# Mutations in an antibody Fv directed at a Microviridae nonstructural protein

The target was a nonstructural protein from unclassified Microviridae, possibly a single domain of it: MILSVYSIRDCKSGFLRPSVDINDLVAIRAFSHAVVNSPDVLSSYCKDFDLYQIATFDDETGEISPIFPPAHIISGPDAFRQLAGSGGDV

The starting Fv, numbered sequentially along each chain: VH: DVQLVESGGGLVQPGGSRKLSCAASGFTFDDYNMHWVRQAPEKGLEWVAYISDDSDLIYYADTVKGRFTISRDNPKNTLFLQMTSLRSEDTAMYYCARNDFDTFSGTFSMDVWGAGTTVTVSS VL: DIQLTQSPASLAVSLGQRVTISCRASESLDNMLGIQLQWYQQKPGQPPKLLIYAASNLESGVPARFSGSGSGTDFSLNIHPVEEDDIAMYFCQQSYQIPRTFGGGTKLEIK

Computed backbone of the complex, before any changes:
Amino acid sequence: MILSVYSIRDCKSGFLRPSVDINDLVAIRAFSHAVVNSPDVLSSYCKDFDLYQIATFDDETGEISPIFPPAHIISGPDAFRQLAGSGGDV
Amino acid sequence: DVQLVESGGGLVQPGGSRKLSCAASGFTFDDYNMHWVRQAPEKGLEWVAYISDDSDLIYYADTVKGRFTISRDNPKNTLFLQMTSLRSEDTAMYYCARNDFDTFSGTFSMDVWGAGTTVTVSS
Amino acid sequence: DIQLTQSPASLAVSLGQRVTISCRASESLDNMLGIQLQWYQQKPGQPPKLLIYAASNLESGVPARFSGSGSGTDFSLNIHPVEEDDIAMYFCQQSYQIPRTFGGGTKLEIK
């Protein structure tokens, strides 16, 4: 199976530890949950987090294939608005 | 030297009000999100409130929501907790704590604490 | 809210022994950012002090005889060898979500 490799980019420190998910939808949900519960993500200082896809991973062969430049998936503010607005708090 | 110093505690009657202060020194206060945490006598720690560095994001524990107001004065390097409608259950040592984000581990922590100030709510 | 359950509530050990303090979370503390579990030490008459962040990383200046482990819902703080300076309350704390919550604490005494 070809999986997707994601990384959260902190605008101050760069790309954080990567994670592996089956698709963007799963990764966006995980990222959105972290953003809603992590107030520092939405700080007005350059600490905004963005979600990128940085590679694919073949779980049969162990091959990692990079995606460069990294593909932007969603911004922290957009993920916050999506989850906070849809989580029954509209 | 990084330091947080709370003041403004004391004895207060039920239903009364009290404003706590936390003076910060030794770091750029404007760059840090802040917490209030309390500890009742011989009890554990209870998180009370959070404020972002620019005051845009503010959260409260359900036990204090509607009664306590967190605020900050960045030019004066000071954090505040305005407490109203005080109850006996609010009797505690009140600490201010600095929020830190470790970019390597991706984890938030309270890395610097003040010595605390005691609020006693008693008739 | 995430409940953190510490055990034991208290213990007394001899100098040089090993201590293991357990923290169990009501739900997983792993998120996309990392493992959202911290340990604090509170000596008598003092404020809490950060010991360990992200379950296993020692805060600067913390002696190597402290160590942490775990992920998901099960976490441990280990002290070996125990020294007299370690007489304190120990608290786990989660940063996974608001509200932040602490464990009930573990009191360590020396026999």
């Amino acid at each position: 199976m070809i999986l997707s490799v994601y990384s959260i980019r902190d605008c101050k420190s760069g790309f954080l530890r990567p994670s592996v998910d089956i698709n963007d939808l799963v990764a966006i949900r995980a990222f959105s949950h972290a953003v809603v519960n992590s107030p520092d993500v939405l700080s007005s200082y350059c600490k905004d987090f963005d979600l990128y896809q940085i590679a694919t991973f073949d779980d049969e062969t162990g091959e990692i294939s990079p995606i460069f430049p990294p593909a932007h998936i969603i911004s922290g503010p957009d993920a916050f608005r999506q989850l906070a607005g849809s989580g029954g708090d509209v | 030297d990084v330091q947080l110093v709370e003041s403004g505690g004391g004895l207060v009657q039920p239903g009364g009000s009290r404003k706590l202060s936390c003076a910060a020194s030794g770091f750029t206060f404007d760059d840090y999100n802040m917490h209030w945490v309390r500890q009742a006598p011989e009890k554990g720690l209870e998180w009370v409130a959070y404020i972002s560095d620019d005051s845009d994001l503010i959260y409260y524990a359900d036990t204090v929501k509607g009664r306590f107001t967190i605020s900050r004065d960045n030019p004066k390097n000071t954090l505040f907790l305005q407490m109203t409608s005080l109850r006996s259950e609010d009797t505690a040592m009140y600490y201010c704590a600095r929020n830190d984000f470790d970019t390597f581990s991706g984890t938030f922590s309270m890395d610097v604490w003040g010595a605390g100030t005691t609020v006693t709510v008693s008739s | 809210d995430i409940q953190l359950t510490q055990s034991p509530a208290s213990l007394a050990v001899s100098l040089g022994q090993r201590v293991t303090i357990s923290c169990r979370a009501s739900e997983s503390l792993d998120n996309m950012l990392g493992i959202q579990l911290q340990w604090y030490q509170q000596k008598p008459g003092q404020p809490p002090k950060l010991l360990i962040y992200a379950a296993s990383n020692l805060e600067s200046g913390v002696p190597a005889r402290f160590s942490g482990s775990g992920s998901g819902t099960d976490f441990s703080l280990n002290i070996h060898p125990v020294e007299e300076d370690d007489i304190a309350m120990y608290f786990c704390q989660q940063s996974y979500q608001i509200p932040r919550t602490f464990g009930g604490g573990t009191k360590l005494e020396i026999k």

All structures and changes in binding reported here were predicted, not measured.

1. Three mutations were made in the starting Fv, the first reference: VH N to S at position 99, and VL L to V at position 33 and I to V at position 98. They were flagged as a predicted affinity loss. VH N99 had hydrogen-bonded to target D40, VL L33 had rested against target I8, A34 and F49, and VL I98 against target P39. The variant could not be placed reliably, perhaps because the shorter side chains fell short of these partners.

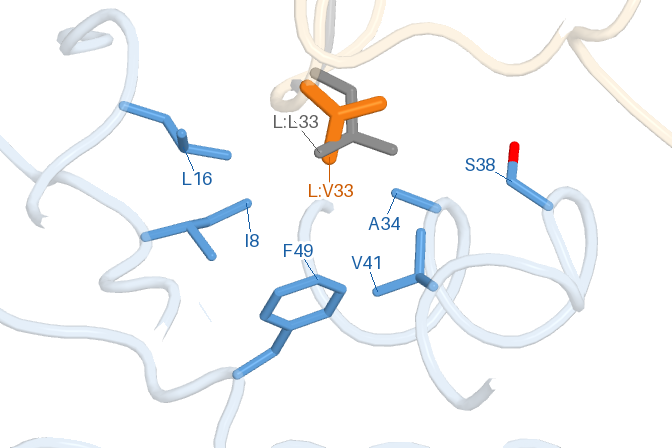
VL L to V at position 33 beside target I8, A34 and F49, with the old side chain gray, the new one orange and target residues blue. Only one of the repeated predictions is pictured each time, with dashes for its possible hydrogen bonds; some don't hold up in repeat predictions, and the text doesn't count them.

2. The next variant carried L to F at both VH position 57 and VL position 33. Its predicted affinity stood above that of the reference, which it replaced. In CDR-H2, F57 kept the leucine's contact with target L42 and added S43 and Y45. In CDR-L1, F33 gave up a backbone hydrogen bond to target R17 but spread from I8, A34 and F49 onto L16, V35 and V41. Either ring may have helped by covering more nonpolar surface.

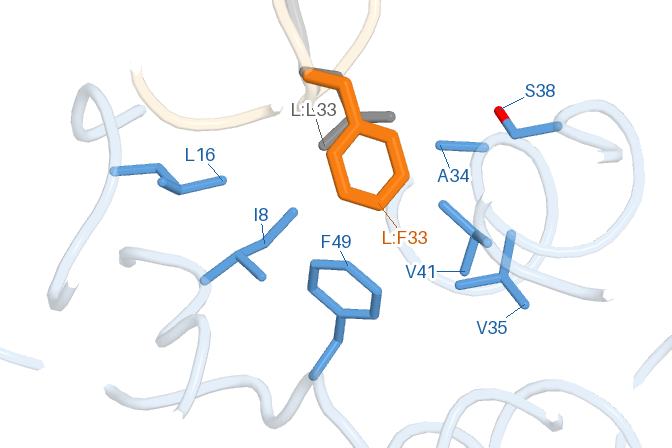
VL L to F at position 33 among target I8, L16, A34, V35, V41 and F49.

3. VH S to I at position 52 and T to M at position 103 were combined with VL F to N at position 33. The predicted consequence for complex formation was a large loss, with no dependable binding mode. VH S52 had only grazed target S43, while VH T103 had hydrogen-bonded to target D10, a bond methionine's side chain could not replace. Putting a polar amide in the hydrophobic site of VL F33 was another plausible cost.

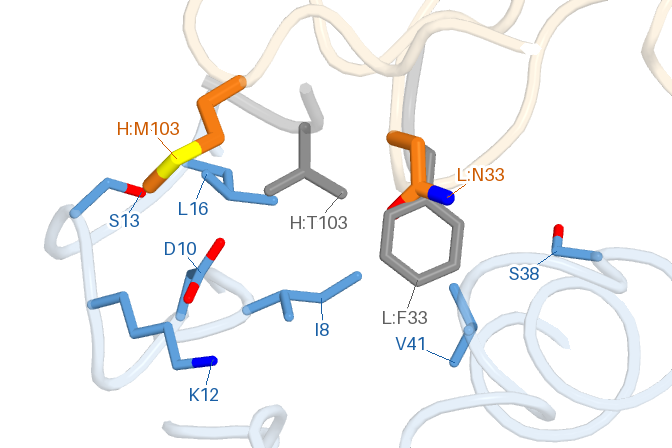
VL F to N at position 33 and VH T to M at position 103, laid onto the reference pose near target I8, D10, L16 and V41.

4. VH received Y to W at position 59 and S to E at position 105. This variant was predicted to be a stronger binder and became the reference. The tyrosine had covered target P39, and the larger indole also reached L42, whereas neither residue at position 105 held a steady contact. VL Y96 gained a hydrogen bond to target H33, and VH N33 lost one to target D40. The wider packing was a likely, though not isolated, contributor.

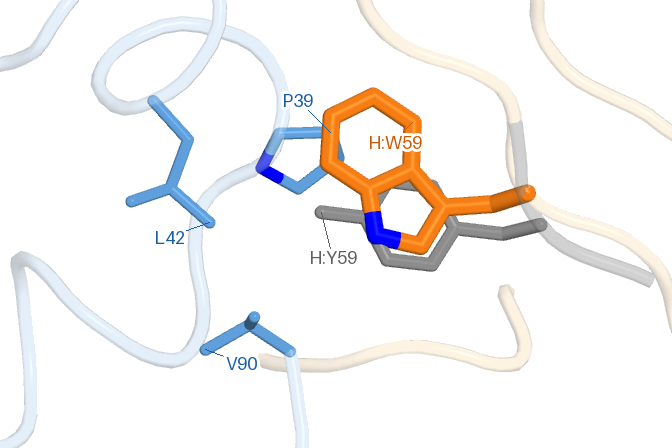
VH Y to W at position 59 beside target P39 and L42.

5. With VH S to N at position 52 and F to Y at position 108, predicted binding was sharply down. Yet N52 settled against target S43, Y108 extended from target D40 to S38 and V41, and VH Y50 gained contacts. Meanwhile VH W59 left target L42, and VH F101 left target D40 and V41. This exchange did not readily explain so large a loss.

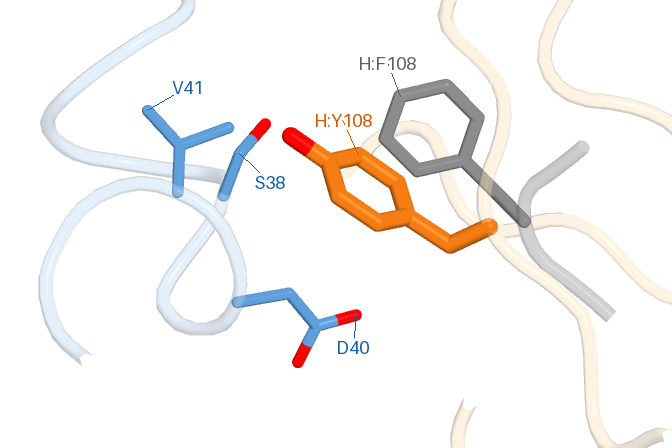
VH F to Y at position 108 beside target S38, D40 and V41.

6. CDR-H3 of VH took D to E at position 102, F to W at position 108 and S to V at position 109. Modelled engagement of the target intensified, making this the reference. Only position 108 touched the target steadily: phenylalanine had met D40, and tryptophan also reached V41 and F49, hydrophobic residues suited to a broad ring. VH F101 shifted toward target L16, and VH T103 traded its bond with target D10 for contact with S13. The indole's share of the gain was not tested separately.

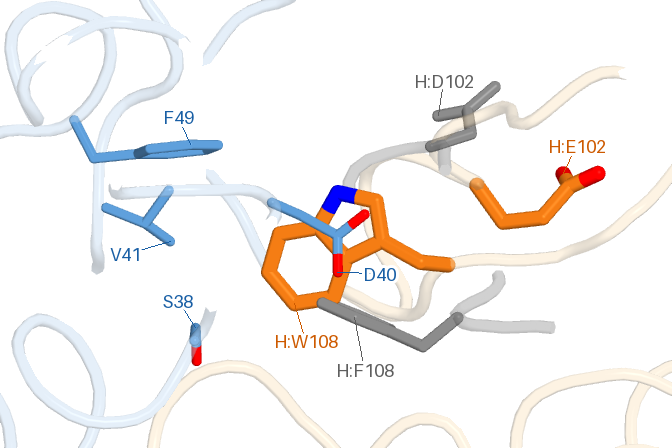
VH F to W at position 108 and D to E at position 102, with target S38, D40, V41 and F49.

7. VH N to V at position 99 was paired with VH E back to S at position 105. The pair was flagged as a predicted affinity gain and carried forward. N99 had hydrogen-bonded to target D40, which valine merely brushed, and serine abandoned a salt bridge that E105 had by then formed with target R17. However, VH N33 recovered its bond to D40, VL F33 gained contact with target L16, and VL Y96 packed against target H33. The benefit therefore seemed indirect.

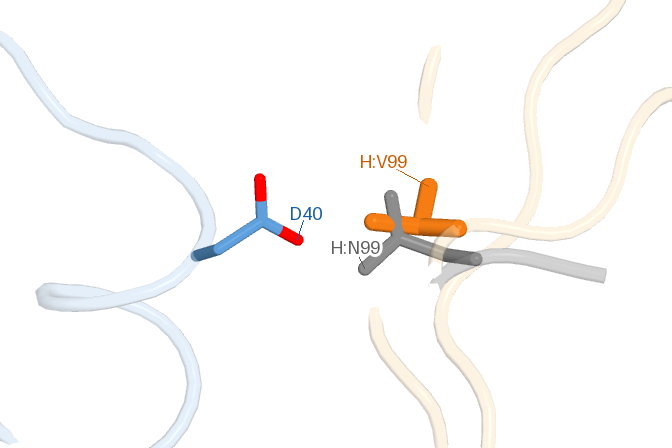
VH N to V at position 99 beside target D40.

8. VL was given F to M at position 33 and R to I at position 100. Predicted affinity stood far below that of the reference, and no trustworthy complex emerged. R100, in CDR-L3, had lain against target P39 and formed a salt bridge with D40, which isoleucine could not supply. Flexible methionine may also have filled the site between target I8, L16 and F49 less well than the ring.

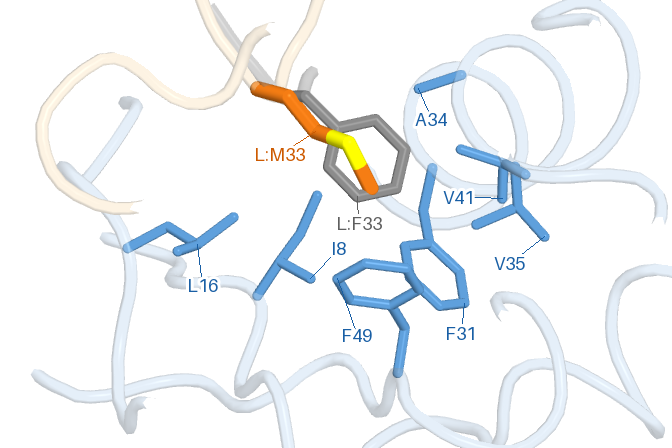
VL F to M at position 33 among target I8, L16, A34, V41 and F49.

9. VH W to H at position 108 accompanied VL F to L at position 33. For complex formation, the computed result was a large loss, leaving the binding mode uncertain. Both mutations shrank side chains that had shared target V41 and F49. Leucine had been accommodated in the starting Fv, which cast some suspicion on the smaller, more polar histidine.

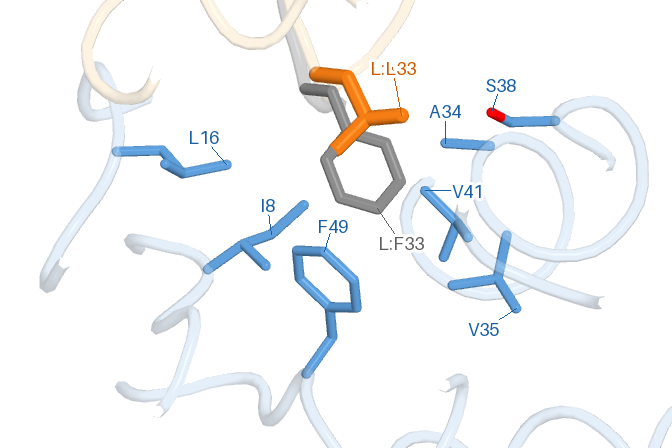
VL F to L at position 33 among target I8, L16, A34, V41 and F49.

10. VH F to K at position 104 was joined by VL N to W at position 31 and M to S at position 32. The variant was predicted to be a much weaker binder and had no settled position. VH F104 had covered target L16, R17 and P18, and both it and VL N31 had made backbone hydrogen bonds with R17. VL M32 had nestled among target Y6, I8, A30 and F31. Charge near R17, added bulk or lost hydrophobic packing could each have been responsible.

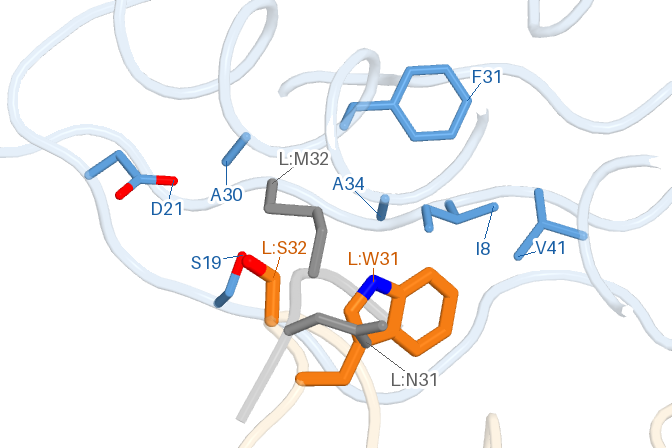
VL M to S at position 32 and N to W at position 31, near target I8, A30, F31 and A34.

11. On VH V to K at position 99 with VL M to V at position 32, computed binding fell steeply. Lysine turned a glancing contact with target D40 into a salt bridge, but VL R100 slipped off target P39. VL V32 kept target I8, A30 and F31 while losing Y6, and packing on target L16 and H33 was lost elsewhere. The new ion pair apparently did not offset these changes.

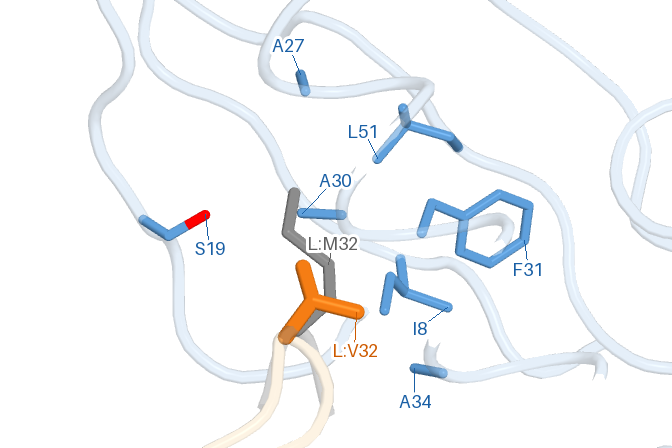
VL M to V at position 32 beside target I8, A30 and F31.

12. VL F to W at position 33 was tried with VL R to N at position 100. Predicted engagement waned greatly, and the Fv could not be positioned with confidence. Neutral asparagine removed the charge that had paired with target D40. The indole may also have been too large for the phenyl ring's site, although the two effects were inseparable.

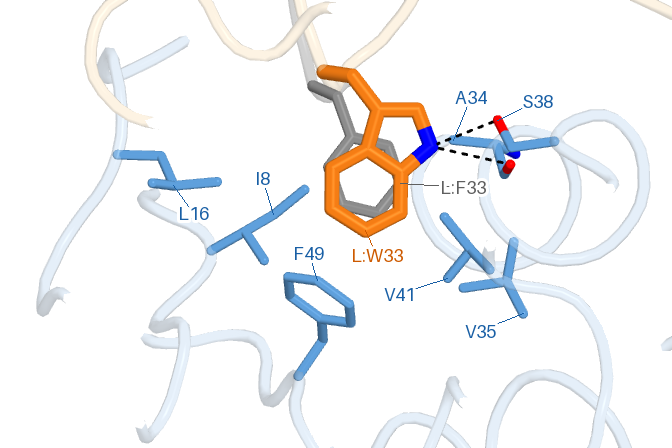
VL F to W at position 33 among target I8, L16, A34, V41 and F49.

13. VH F to Y at position 57 and T to G at position 103 came with VL M to F at position 32. The set was flagged as a predicted affinity loss. VH Y57 kept its packing and added a hydrogen bond to the backbone of target L42. VL F32 exchanged target Y6 for A27, L51 and a backbone bond to R17. Glycine largely surrendered the threonine's contact with target S13, and VH Y50 lost its bond to target S43. These losses may have outweighed the additions.

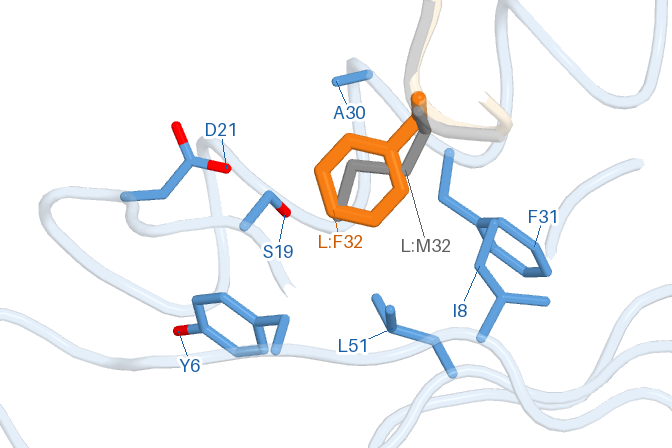
VL M to F at position 32 among target Y6, I8, A30, F31 and L51.

14. In VL, N to R at position 31 was combined with F to G at position 33. Computed affinity stood far beneath that of the reference, with no credible arrangement of the complex. Glycine removed the ring that had spanned target I8, L16, A34, V41 and F49. Arginine introduced positive charge where N31 had bonded to target R17, possibly adding repulsion.

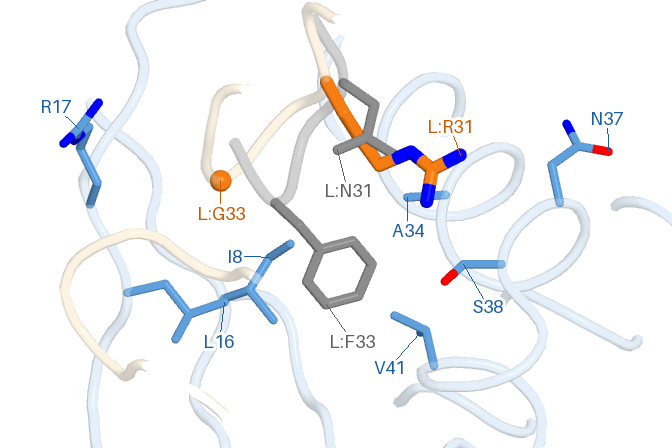
VL F to G at position 33 and N to R at position 31, near target I8, L16, R17, A34 and V41.

15. VL took I to L at position 98 and R to A at position 100. The predicted effect on complex formation was a large loss. Leucine preserved the contact with target P39, whereas alanine lost both P39 and the salt bridge to D40. VH D56 and F57 also let go of target Y45. The missing arginine was the likelier cause.

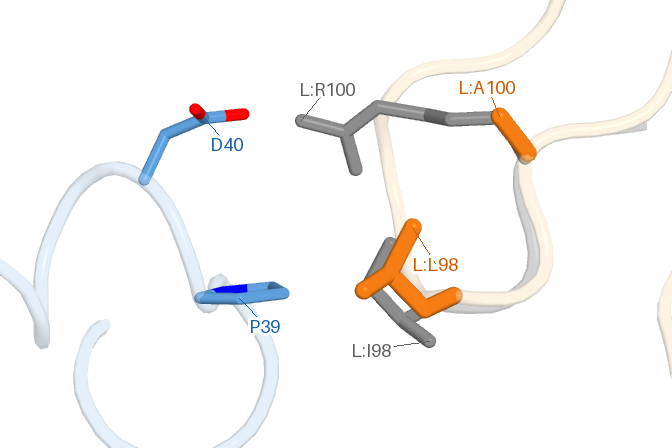
VL I to L at position 98 and R to A at position 100, beside target P39 and D40.

16. VH F to V at position 104 was paired with VL R to K at position 100. This variant was predicted to bind much more weakly than the reference. Valine scarcely reached target R17, losing the backbone bond and the packing on L16 and P18. Lysine kept the salt bridge to target D40 but not the contact with P39. Preserving the charge was thus insufficient, at least without VH F104.

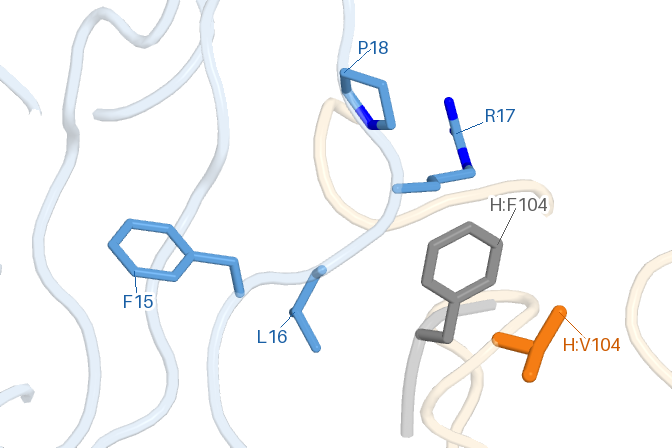
VH F to V at position 104 beside target L16, R17 and P18.

Variant 7 was the best design, with a confidently modelled interface and predicted binding far above that of the starting Fv. It carried F57, W59, V99, E102, W108 and V109 in VH, and F33 in VL.

Its sequence was: VH: DVQLVESGGGLVQPGGSRKLSCAASGFTFDDYNMHWVRQAPEKGLEWVAYISDDSDFIWYADTVKGRFTISRDNPKNTLFLQMTSLRSEDTAMYYCARVDFETFSGTWVMDVWGAGTTVTVSS VL: DIQLTQSPASLAVSLGQRVTISCRASESLDNMFGIQLQWYQQKPGQPPKLLIYAASNLESGVPARFSGSGSGTDFSLNIHPVEEDDIAMYFCQQSYQIPRTFGGGTKLEIK

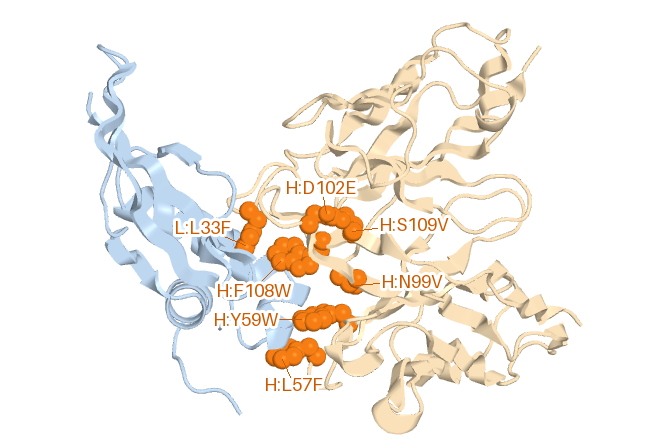
The final complex, with the target pale blue, the Fv pale orange and side chains differing from the start as orange spheres.

The predictions favored broad hydrophobic coverage of this target, with polar partners for D40. VL F33 and VH W108 shared target V41 and F49, VL M32 filled the site by target Y6, I8 and F31, and VH F104 covered target L16 to P18. Aromatic VH F57 and W59 covered target P39, L42 and Y45. Target D40 paired with VL R100 and accepted hydrogen bonds from VH N33 and Y50.

Every variant that replaced VL F33, M32 or R100, or VH F104, was predicted to bind worse, although each carried other mutations that could have shared the blame. The predictions therefore favored keeping these residues and avoiding small or polar side chains at the hydrophobic sites. They did not reward bulk or charge indiscriminately: variants with tryptophan at VL position 33, or an extra salt bridge from VH position 99, also fell behind.